# Recognizing a patchwork surface: an antibody Fv against an Asp23 family protein

The site on this Asp23 family protein from Kroppenstedtia poses a mixed chemical problem. Its helices and loops set nonpolar patches beside acidic and basic side chains, so a binder must cover hydrocarbon without stranding the neighbouring charges.

Target sequence: MGAPEREVQGALEAAVAAAAANTEGIQKVTGCEVEVKSPESLVREGERAVTVRLKMVVEYGANIPEVGKRVAGGVRQTIFRISGWGLSEIVLEVEDVYLPDHTAEEGPEKG

Starting Fv: VH: EVQLVESGGGLVKPGGSLKLSCAASGFTFSDFYMSWVRQSPEKRLEWVAEVDPDGDDTYYPDTLTGRFTISRDNAKNTLYLEMTSLRSEDTAMYYCASETGRSSYWGQGTLVTVSA VL: DIVMTQSPSSLAVSVGEKVTMSCRSSQSLGSNGELINLLAWFQQKPGQSPKMLIYWASNRASGVPDRFTGSGSGTDFTLTISSVQAEDLAVYYCKQDFFYQTFGGGTKLEIK

Computed backbone of the complex, before any changes:
Amino acid sequence: MGAPEREVQGALEAAVAAAAANTEGIQKVTGCEVEVKSPESLVREGERAVTVRLKMVVEYGANIPEVGKRVAGGVRQTIFRISGWGLSEIVLEVEDVYLPDHTAEEGPEKG
Amino acid sequence: EVQLVESGGGLVKPGGSLKLSCAASGFTFSDFYMSWVRQSPEKRLEWVAEVDPDGDDTYYPDTLTGRFTISRDNAKNTLYLEMTSLRSEDTAMYYCASETGRSSYWGQGTLVTVSA
Amino acid sequence: DIVMTQSPSSLAVSVGEKVTMSCRSSQSLGSNGELINLLAWFQQKPGQSPKMLIYWASNRASGVPDRFTGSGSGTDFTLTISSVQAEDLAVYYCKQDFFYQTFGGGTKLEIK
């Protein structure tokens, strides 16, 4: 528990960002902050001790509430698999919606 | 002390069904993801199912046909695996487990044999 | 699915000898530059359930003797037993937790 505490938080941030980015409906993750209840030495296995803030770009037409649920579920699972800790709170911020084919069909030529 | 005790295994004919149970003690069961892992007679280990702490989200490997259902009853500290349409390749020792990237707790297993 | 390949499938050594076995994943088990790879090593002695020896590729689980060392990152991982003891007779499995869970096929260690 003691010696690798900074390694665990950094690893959690990387893994949480990857889990979110790989979720169906997510274009990309643009920010990820993970905080663990301090001091970590007092956090017990299974305790809901981790807070996550994510900034994301979603695919156009995605069901944003459903994408959010998938992200939250995957993040919770990832945190438990790495640390043995539970997710206390997650904040999902949708920064933008991506339109992969929109610009090709609505170019300025149409006036 | 963490204890996981599986039960409900036995001999069943192809096409049959079984429901396995795992009694958990020594930890706050409702805080943990729980899993079933099986080991074939050839000693191959295969993760079979996982359920989140609340019992709401379940996960299965892509290779299973949807014949297995994991569930939990947090009031009874008990994990379940319902198996249907059993086949000979489902013959295995079935383990109840809770694992993280840092710790692993396994029961002693319950044997399921599927044979005509 | 992430495929885990272990080699050799079996080996036999004398007490006191050094043993090295390998585990290779079909995909990286960690993100770029990460400090944690989601790779574990398990020991299963005859008649027992598997027990974790190593987590995060290189950290010994509680109670595991110092002779067991895990190393590697990304896709290539190694378990080393520096001086094999008679009680090390077992099958050794690697397992990834990066995406779902998959186990390697195992390496059977026999004592001559």
């Amino acid at each position: 528990m003691g010696a690798p505490e900074r390694e665990v938080q950094g690893a959690l941030e990387a893994a949480v960002a990857a889990a979110a980015a790989n979720t169906e409906g997510i274009q990309k993750v643009t920010g990820c902050e993970v905080e663990v209840k301090s001091p970590e030495s007092l956090v017990r296995e299974g305790e809901r001790a981790v807070t996550v803030r994510l900034k994301m770009v979603v695919e156009y037409g995605a069901n944003i509430p459903e994408v959010g649920k998938r992200v939250a579920g995957g993040v919770r699972q990832t945190i438990f698999r790495i640390s043995g800790w539970g997710l206390s709170e997650i904040v999902l911020e949708v920064e933008d919606v991506y339109l992969p084919d929109h610009t090709a069909e609505e170019g300025p030529e149409k006036g | 002390e963490v204890q996981l005790v599986e039960s409900g295994g036995g001999l069943v004919k192809p096409g049959g069904s079984l429901k396995l149970s795992c009694a958990a003690s020594g930890f706050t069961f409702s805080d943990f993801y729980m899993s079933w892992v099986r080991q074939s007679p050839e000693k191959r280990l295969e993760w079979v199912a996982e359920v989140d702490p609340d019992g709401d989200d379940t996960y299965y490997p892509d290779t299973l046909t949807g014949r297995f259902t994991i569930s939990r009853d947090n009031a009874k500290n008990t994990l379940y695996l319902e198996m249907t349409s059993l086949r000979s390749e489902d013959t295995a020792m079935y383990y109840c487990a809770s694992e993280t990237g840092r710790s692993s707790y396994w029961g002693q297993g319950t044997l399921v044999t599927v044979s005509a | 699915d992430i495929v885990m390949t272990q080699s050799p499938s079996s080996l036999a050594v004398s007490v006191g000898e050094k043993v090295t076995m390998s585990c290779r994943s079909s995909q990286s088990l960690g993100s770029n530059g990460e400090l944690i790879n989601l790779l574990a090593w398990f020991q299963q002695k005859p008649g027992q359930s598997p027990k974790m020896l190593i987590y995060w590729a290189s950290n010994r689980a509680s109670g595991v003797p110092d002779r067991f060392t895990g190393s590697g990152s990304g896709t290539d991982f190694t378990l080393t037993i520096s001086s094999v003891q008679a009680e090390d007779l077992a099958v050794y499995y690697c397992k990834q937790d990066f995406f779902y869970q998959t186990f390697g096929g195992g390496t059977k260690l026999e004592i001559k």

Numbering runs sequentially along each chain. Residues labelled VH or VL belong to the binder, and all others to the target. Every structure and binding outcome here is a computer prediction, not a measurement. Each mutant is compared with its parent, the best design so far.

## 1. VH F32->Y + VH G101->N + VL S31->Q

This mutant is predicted to lose much of its affinity, and it has no reliable modelled placement. In the parent, VH F32 rests against E45 and F80, VH G101 bonds to R81 backbone to backbone, and VL S31 grazes A14. Each substitution adds bulk, so crowding is plausible, but no culprit can be identified.

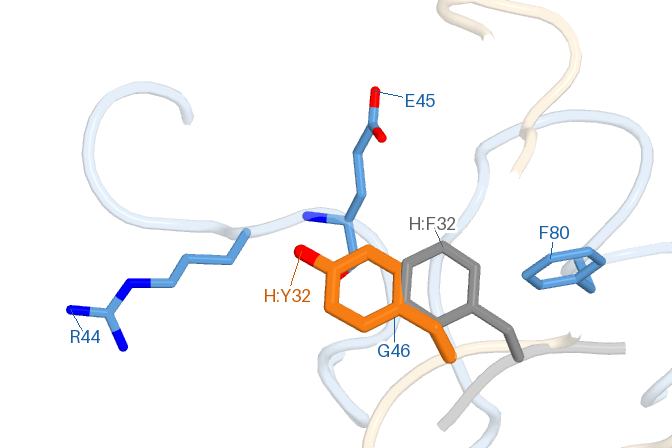
VH F32->Y near target E45 and F80, with the old side chain gray, the new one orange and target residues blue. Each close-up shows one of several predicted models, with close polar atoms joined by dashes; the description keeps to bonds found in a majority of the models.

## 2. VL E34->S + VL Y100->G

Predicted binding strength is higher than the parent's. VL E34 makes no lasting contact, and the serine only brushes A11. VL 100 skims R81 both before and after, but the backbone of VL D97 gains a hydrogen bond to that arginine. Smaller side chains may let the loops settle closer. Both substitutions carry forward.

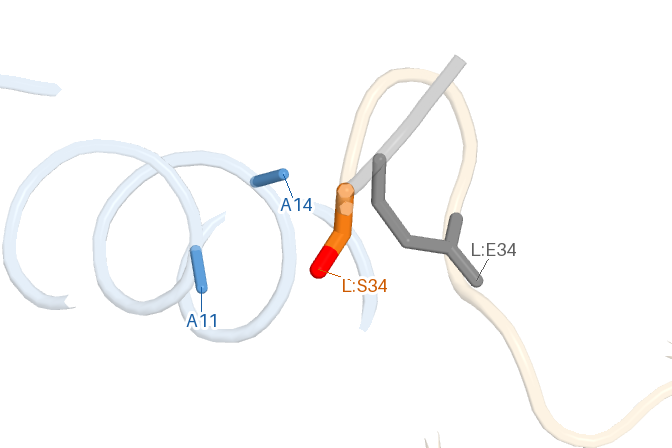
VL E34->S beside target A11 and A14.

## 3. VH E50->D + VH T100->K

This form is modelled to grip the target far less tightly. VH E50 hydrogen-bonds to Q77 and pairs with R81, whereas the shorter aspartate reaches neither. The lysine at VH 100 touches E45 and G84 but gives up threonine's hydrogen bond to E45 and its contact with F80. Nearness to an acid does not guarantee a salt bridge.

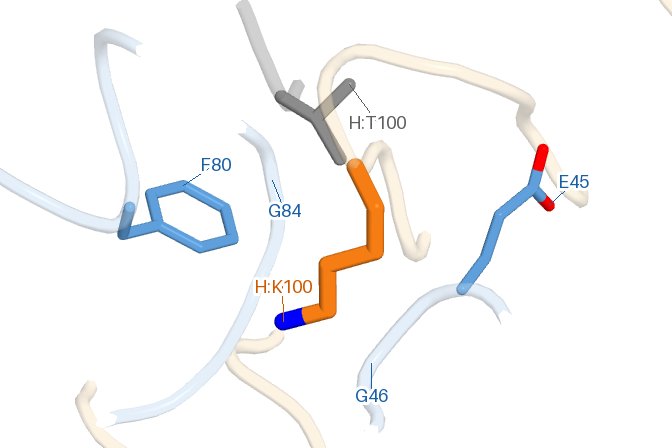
VH T100->K among target E45, F80 and G84.

## 4. VH Y33->V + VH Y105->L

The mutant is expected to suffer a large loss of affinity. VH Y33 spans R76, Q77 and F80 and hydrogen-bonds to the Q77 backbone, while valine retains only F80. Leucine at VH 105 cannot supply tyrosine's hydrogen bond to E45. Lost reach and lost polar bonds probably both count.

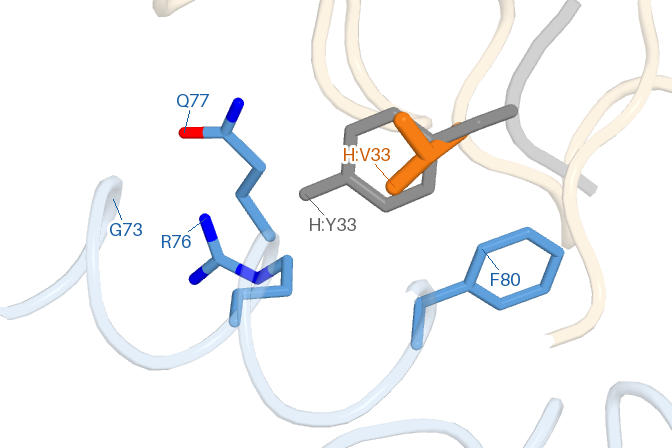
VH Y33->V facing target R76, Q77 and F80.

## 5. VH D31->Y + VH F32->A + VL W56->L + VL F98->Y

Computed binding falls far below the parent's, with no trustworthy bound arrangement. The substitutions remove the VH D31 salt bridges to R44 and R48, the VH F32 ring against F80, and the VL W56 ring against V8 and I82. VL F98 only grazes R81 in the parent. With so much removed together, the blame cannot be divided.

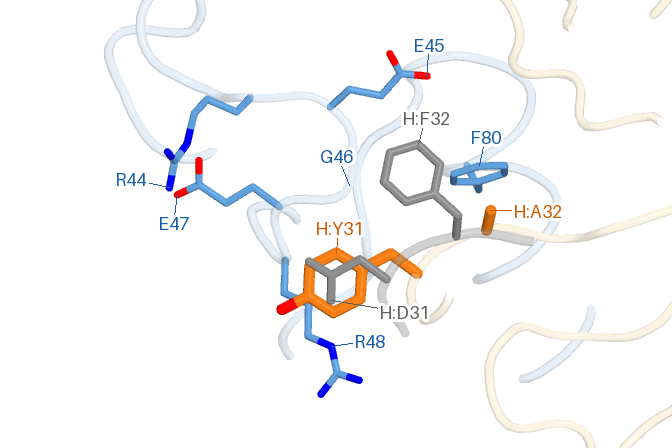
VH D31->Y + VH F32->A near target R44, E45, R48 and F80.

## 6. VH F32->L + VL L35->S + VL F99->L

This form grips more tightly in the prediction. Leucine at VH 32 keeps the contacts with E45 and F80. VL 35 and VL 99, neither steadily engaged in the parent, both find partners: the serine hydrogen-bonds to E7 through backbone and side chain, and the leucine lies against A18 and N22. VL S34 also gains a bond to the E7 backbone. These gains seem to outweigh losing the salt bridge from VH E50 to R81, and the mutant becomes the parent.

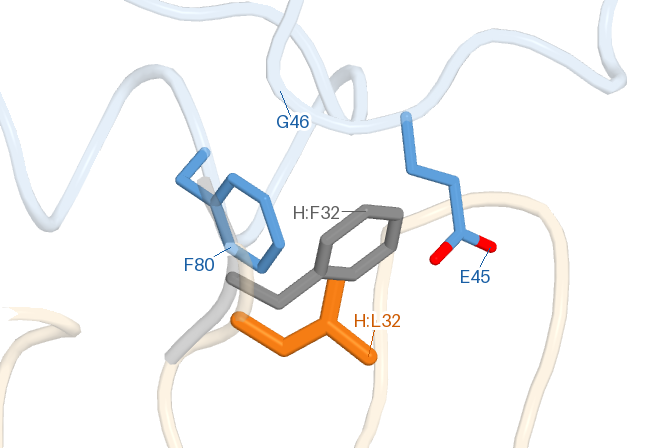
VH F32->L against target E45 and F80.

## 7. VH L32->S + VL S34->G + VL D97->R + VL G100->S

The mutant is predicted to lose affinity heavily. Serine at VH 32 lets go of E45 and F80, and glycine at VL 34 abandons E7, G10 and A11. At VL 97, a salt bridge with R81 gives way to like charges in close proximity. A new backbone hydrogen bond from VL S100 to R81 evidently cannot compensate.

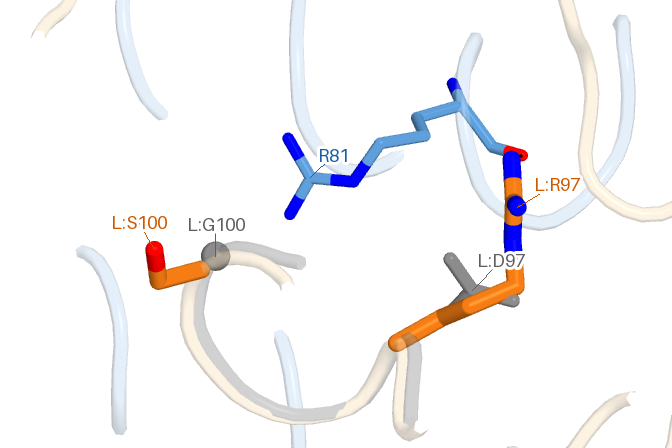
VL D97->R + VL G100->S around target R81.

## 8. VL S31->M + VL G33->N + VL S34->V + VL S35->N

Modelled binding strength is far lower than the parent's, and the Fv shifts on the target. The methionine reaches A15 and the valine touches A11, but VL N33 has no steady partner and VL N35 merely grazes E7. The hydrogen bonds from both serines to E7 disappear, suggesting that small hydroxyl side chains help seat this loop.

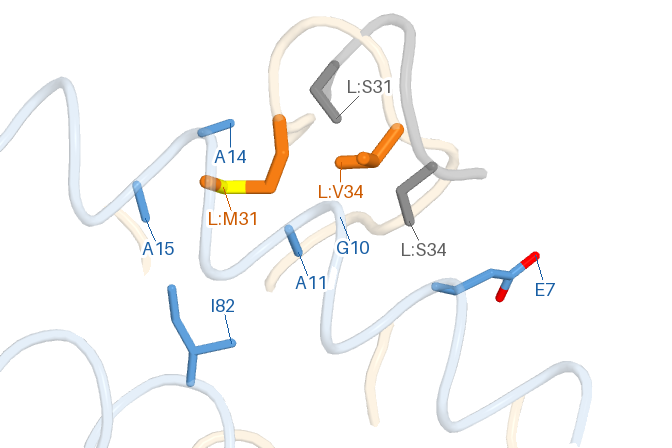
VL S34->V + VL S31->M along target E7, A11 and A15.

## 9. VH Y33->F + VH E99->D + VH S103->Y + VL D97->E

This form is computed to grip about as tightly as the parent, which is retained. Phenylalanine at VH 33 loses the hydrogen bond to Q77 but covers R76, Q77 and F80, hinting that the ring matters more than its hydroxyl. VH 99 remains peripheral, and VH Y103 forfeits serine's bond to E45. VL E97 still contacts R81, though without the salt bridge.

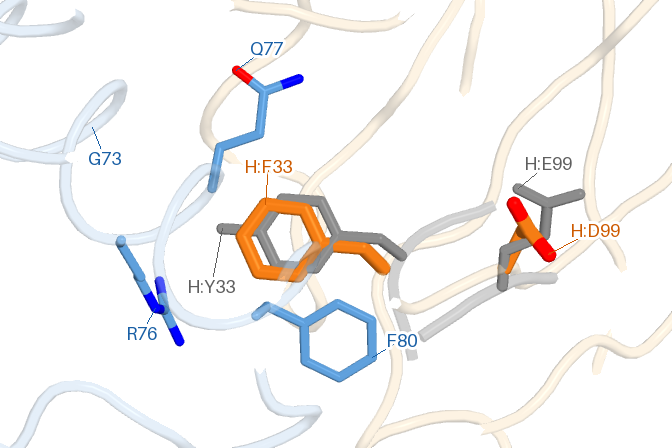
VH Y33->F + VH E99->D near target R76, Q77 and F80.

## 10. VH P53->E + VH S103->R + VL I36->L + VL D97->E

The mutant is expected to gain affinity. Glutamate replaces an unengaged proline at VH 53 and forms a salt bridge with R76, as VH D57 now does too. VH R103 turns a hydrogen bond with E45 into an ion pair. VL L36 adds A3 to its contacts with E7, V8 and A11, while VL E97 again holds R81 without a salt bridge. The new charge pairs are a plausible source of the gain, and all four substitutions are kept.

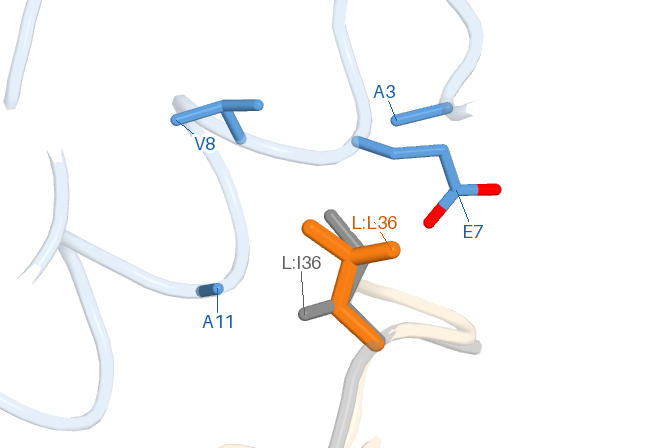
VL I36->L against target A3, E7, V8 and A11.

## 11. VH L32->F + VL S31->W + VL L36->R + VL L38->T

Predicted binding is much weaker than the parent's. VH F32 and VL T38 touch the same residues as the leucines they replace, and VL W31 leans on A14. VL R36 pairs with E7 but leaves A3, V8 and A11, while VL S34 loses part of its hold on E7. The salt bridge may be a poor exchange for that nonpolar cover.

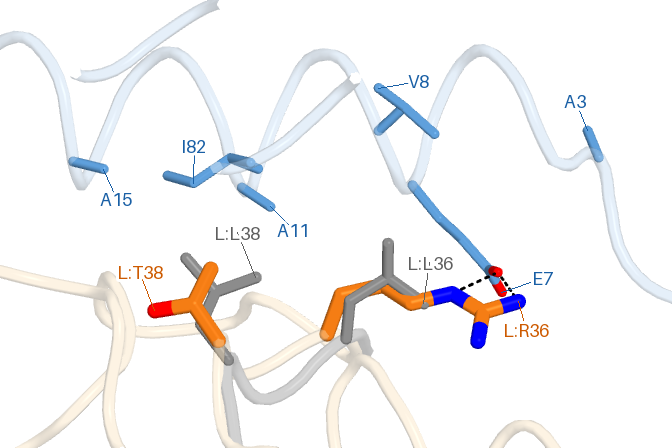
VL L36->R + VL L38->T near target E7, V8, A11 and I82.

## 12. VH E99->D + VL L36->I

This form is modelled to hold the target about as tightly, and the parent stays. The acid at VH 99 merely shifts from brushing F80 to brushing R81. Isoleucine at VL 36 meets the same A3, E7, V8 and A11 as leucine. Either isomer apparently serves, which points to the VH charge pairs as the likelier benefit in mutant 10.

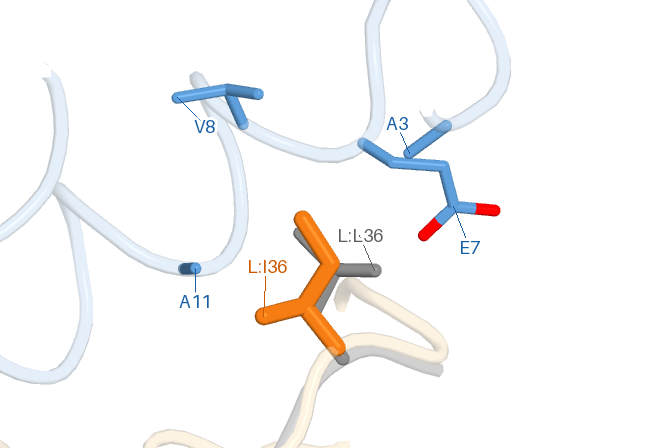
VL L36->I beside target A3, E7, V8 and A11.

## 13. VH G101->T + VL L38->F

The mutant is predicted to lose affinity. Threonine at VH 101 contacts I82 and bonds to its backbone, but glycine's backbone-to-backbone bonds with R81 and I82 are gone. VL F38 spreads from I82 onto A11, L12 and A15, while VL S34 no longer rests on E7 and G10. Added bulk may disturb the close fit even as it creates contacts.

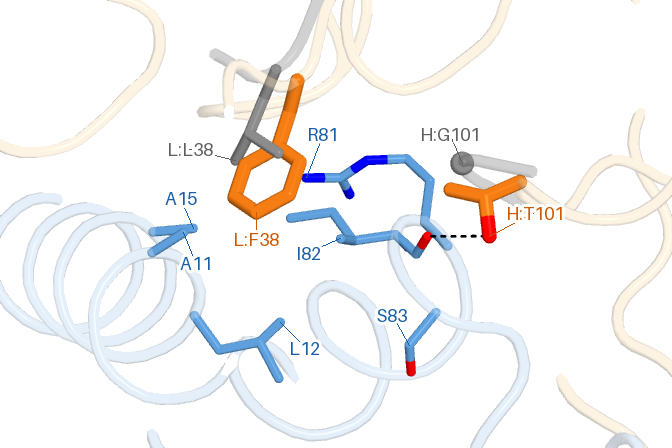
VL L38->F + VH G101->T near target A11, A15, R81 and I82.

## 14. VH L32->I + VH Y59->F + VH R103->K + VL L36->F

Computed binding strength drops far below the parent's. VH K103 preserves the salt bridge to E45, but VH I32 loses touch with that glutamate, and VH F59 lacks the hydroxyl that bonds to the G73 backbone. VL F36 misses A3, and VL S34 again loosens on E7 and G10. Conservative-looking substitutions may add up to a large cost.

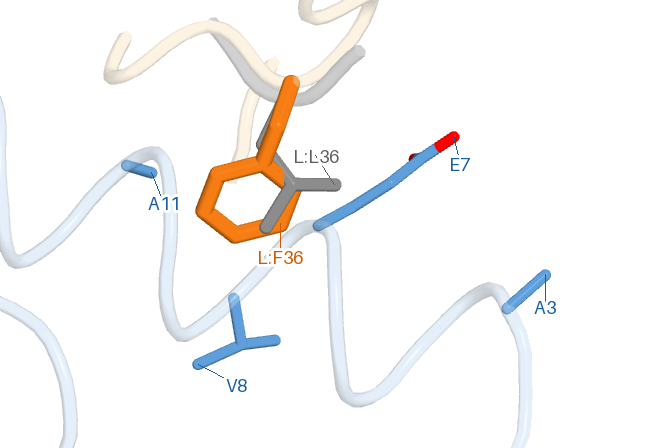
VL L36->F near target A3, E7, V8 and A11.

## 15. VL W56->Q + VL G100->K

This form is expected to grip far less tightly. VL W56 both covers V8 and hydrogen-bonds to the I82 backbone, whereas glutamine scarcely reaches I82. VL K100 loses glycine's backbone bond to R81 and brings a positive charge near that arginine. Either change could contribute, and contacts with A11, N22 and S83 are lost elsewhere.

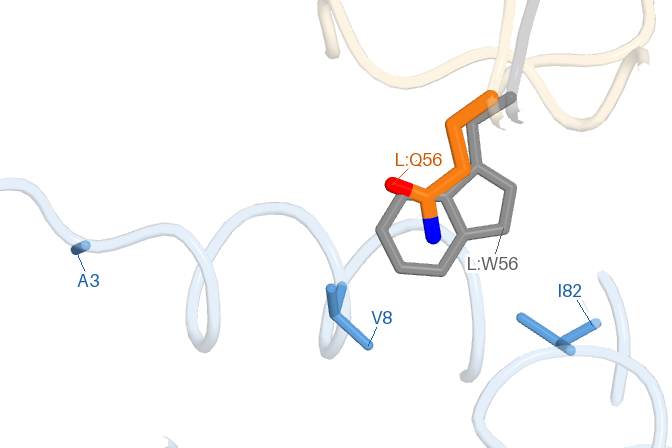
VL W56->Q near target V8 and I82.

## What the target asks of a binder

The best design is mutant 10, predicted to bind far better than the starting Fv through a confidently modelled interface. It carries VH F32->L + VH P53->E + VH S103->R and VL E34->S + VL L35->S + VL I36->L + VL D97->E + VL F99->L + VL Y100->G.

Final Fv: VH: EVQLVESGGGLVKPGGSLKLSCAASGFTFSDLYMSWVRQSPEKRLEWVAEVDEDGDDTYYPDTLTGRFTISRDNAKNTLYLEMTSLRSEDTAMYYCASETGRRSYWGQGTLVTVSA VL: DIVMTQSPSSLAVSVGEKVTMSCRSSQSLGSNGSSLNLLAWFQQKPGQSPKMLIYWASNRASGVPDRFTGSGSGTDFTLTISSVQAEDLAVYYCKQEFLGQTFGGGTKLEIK

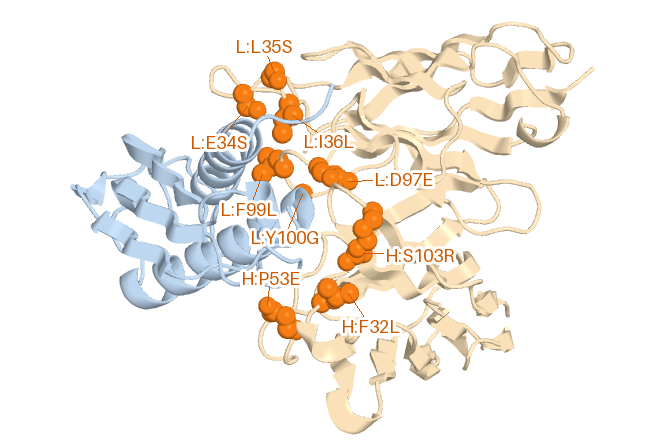
The whole final complex, with the target pale blue, the binder pale orange and side chains that differ from the start as orange spheres.

The predictions favor matching each patch separately, though the combined substitutions leave individual contributions uncertain. R76 suits acids at VH 52, 53 and 57, and E45 suits arginine at VH 103. Around Q77 and F80, the favored residues are leucine at VH 32, an aromatic ring at VH 33, glutamate at VH 50, tyrosine at VH 59 and threonine at VH 100.

Along the target's first helix, the models prefer serines at VL 34 and 35 for E7, leucine or isoleucine at VL 36 for V8 and A11, and leucine at VL 99 for A18 and N22. Near R81 and I82, they favor glycines at VH 101 and VL 100 for backbone hydrogen bonds, an acid at VL 97, leucine at VL 38 and tryptophan at VL 56.

They disfavor positive charge beside R81, extra bulk in the VL loop facing E7 and A11, and side chains too small to cover F80 or V8.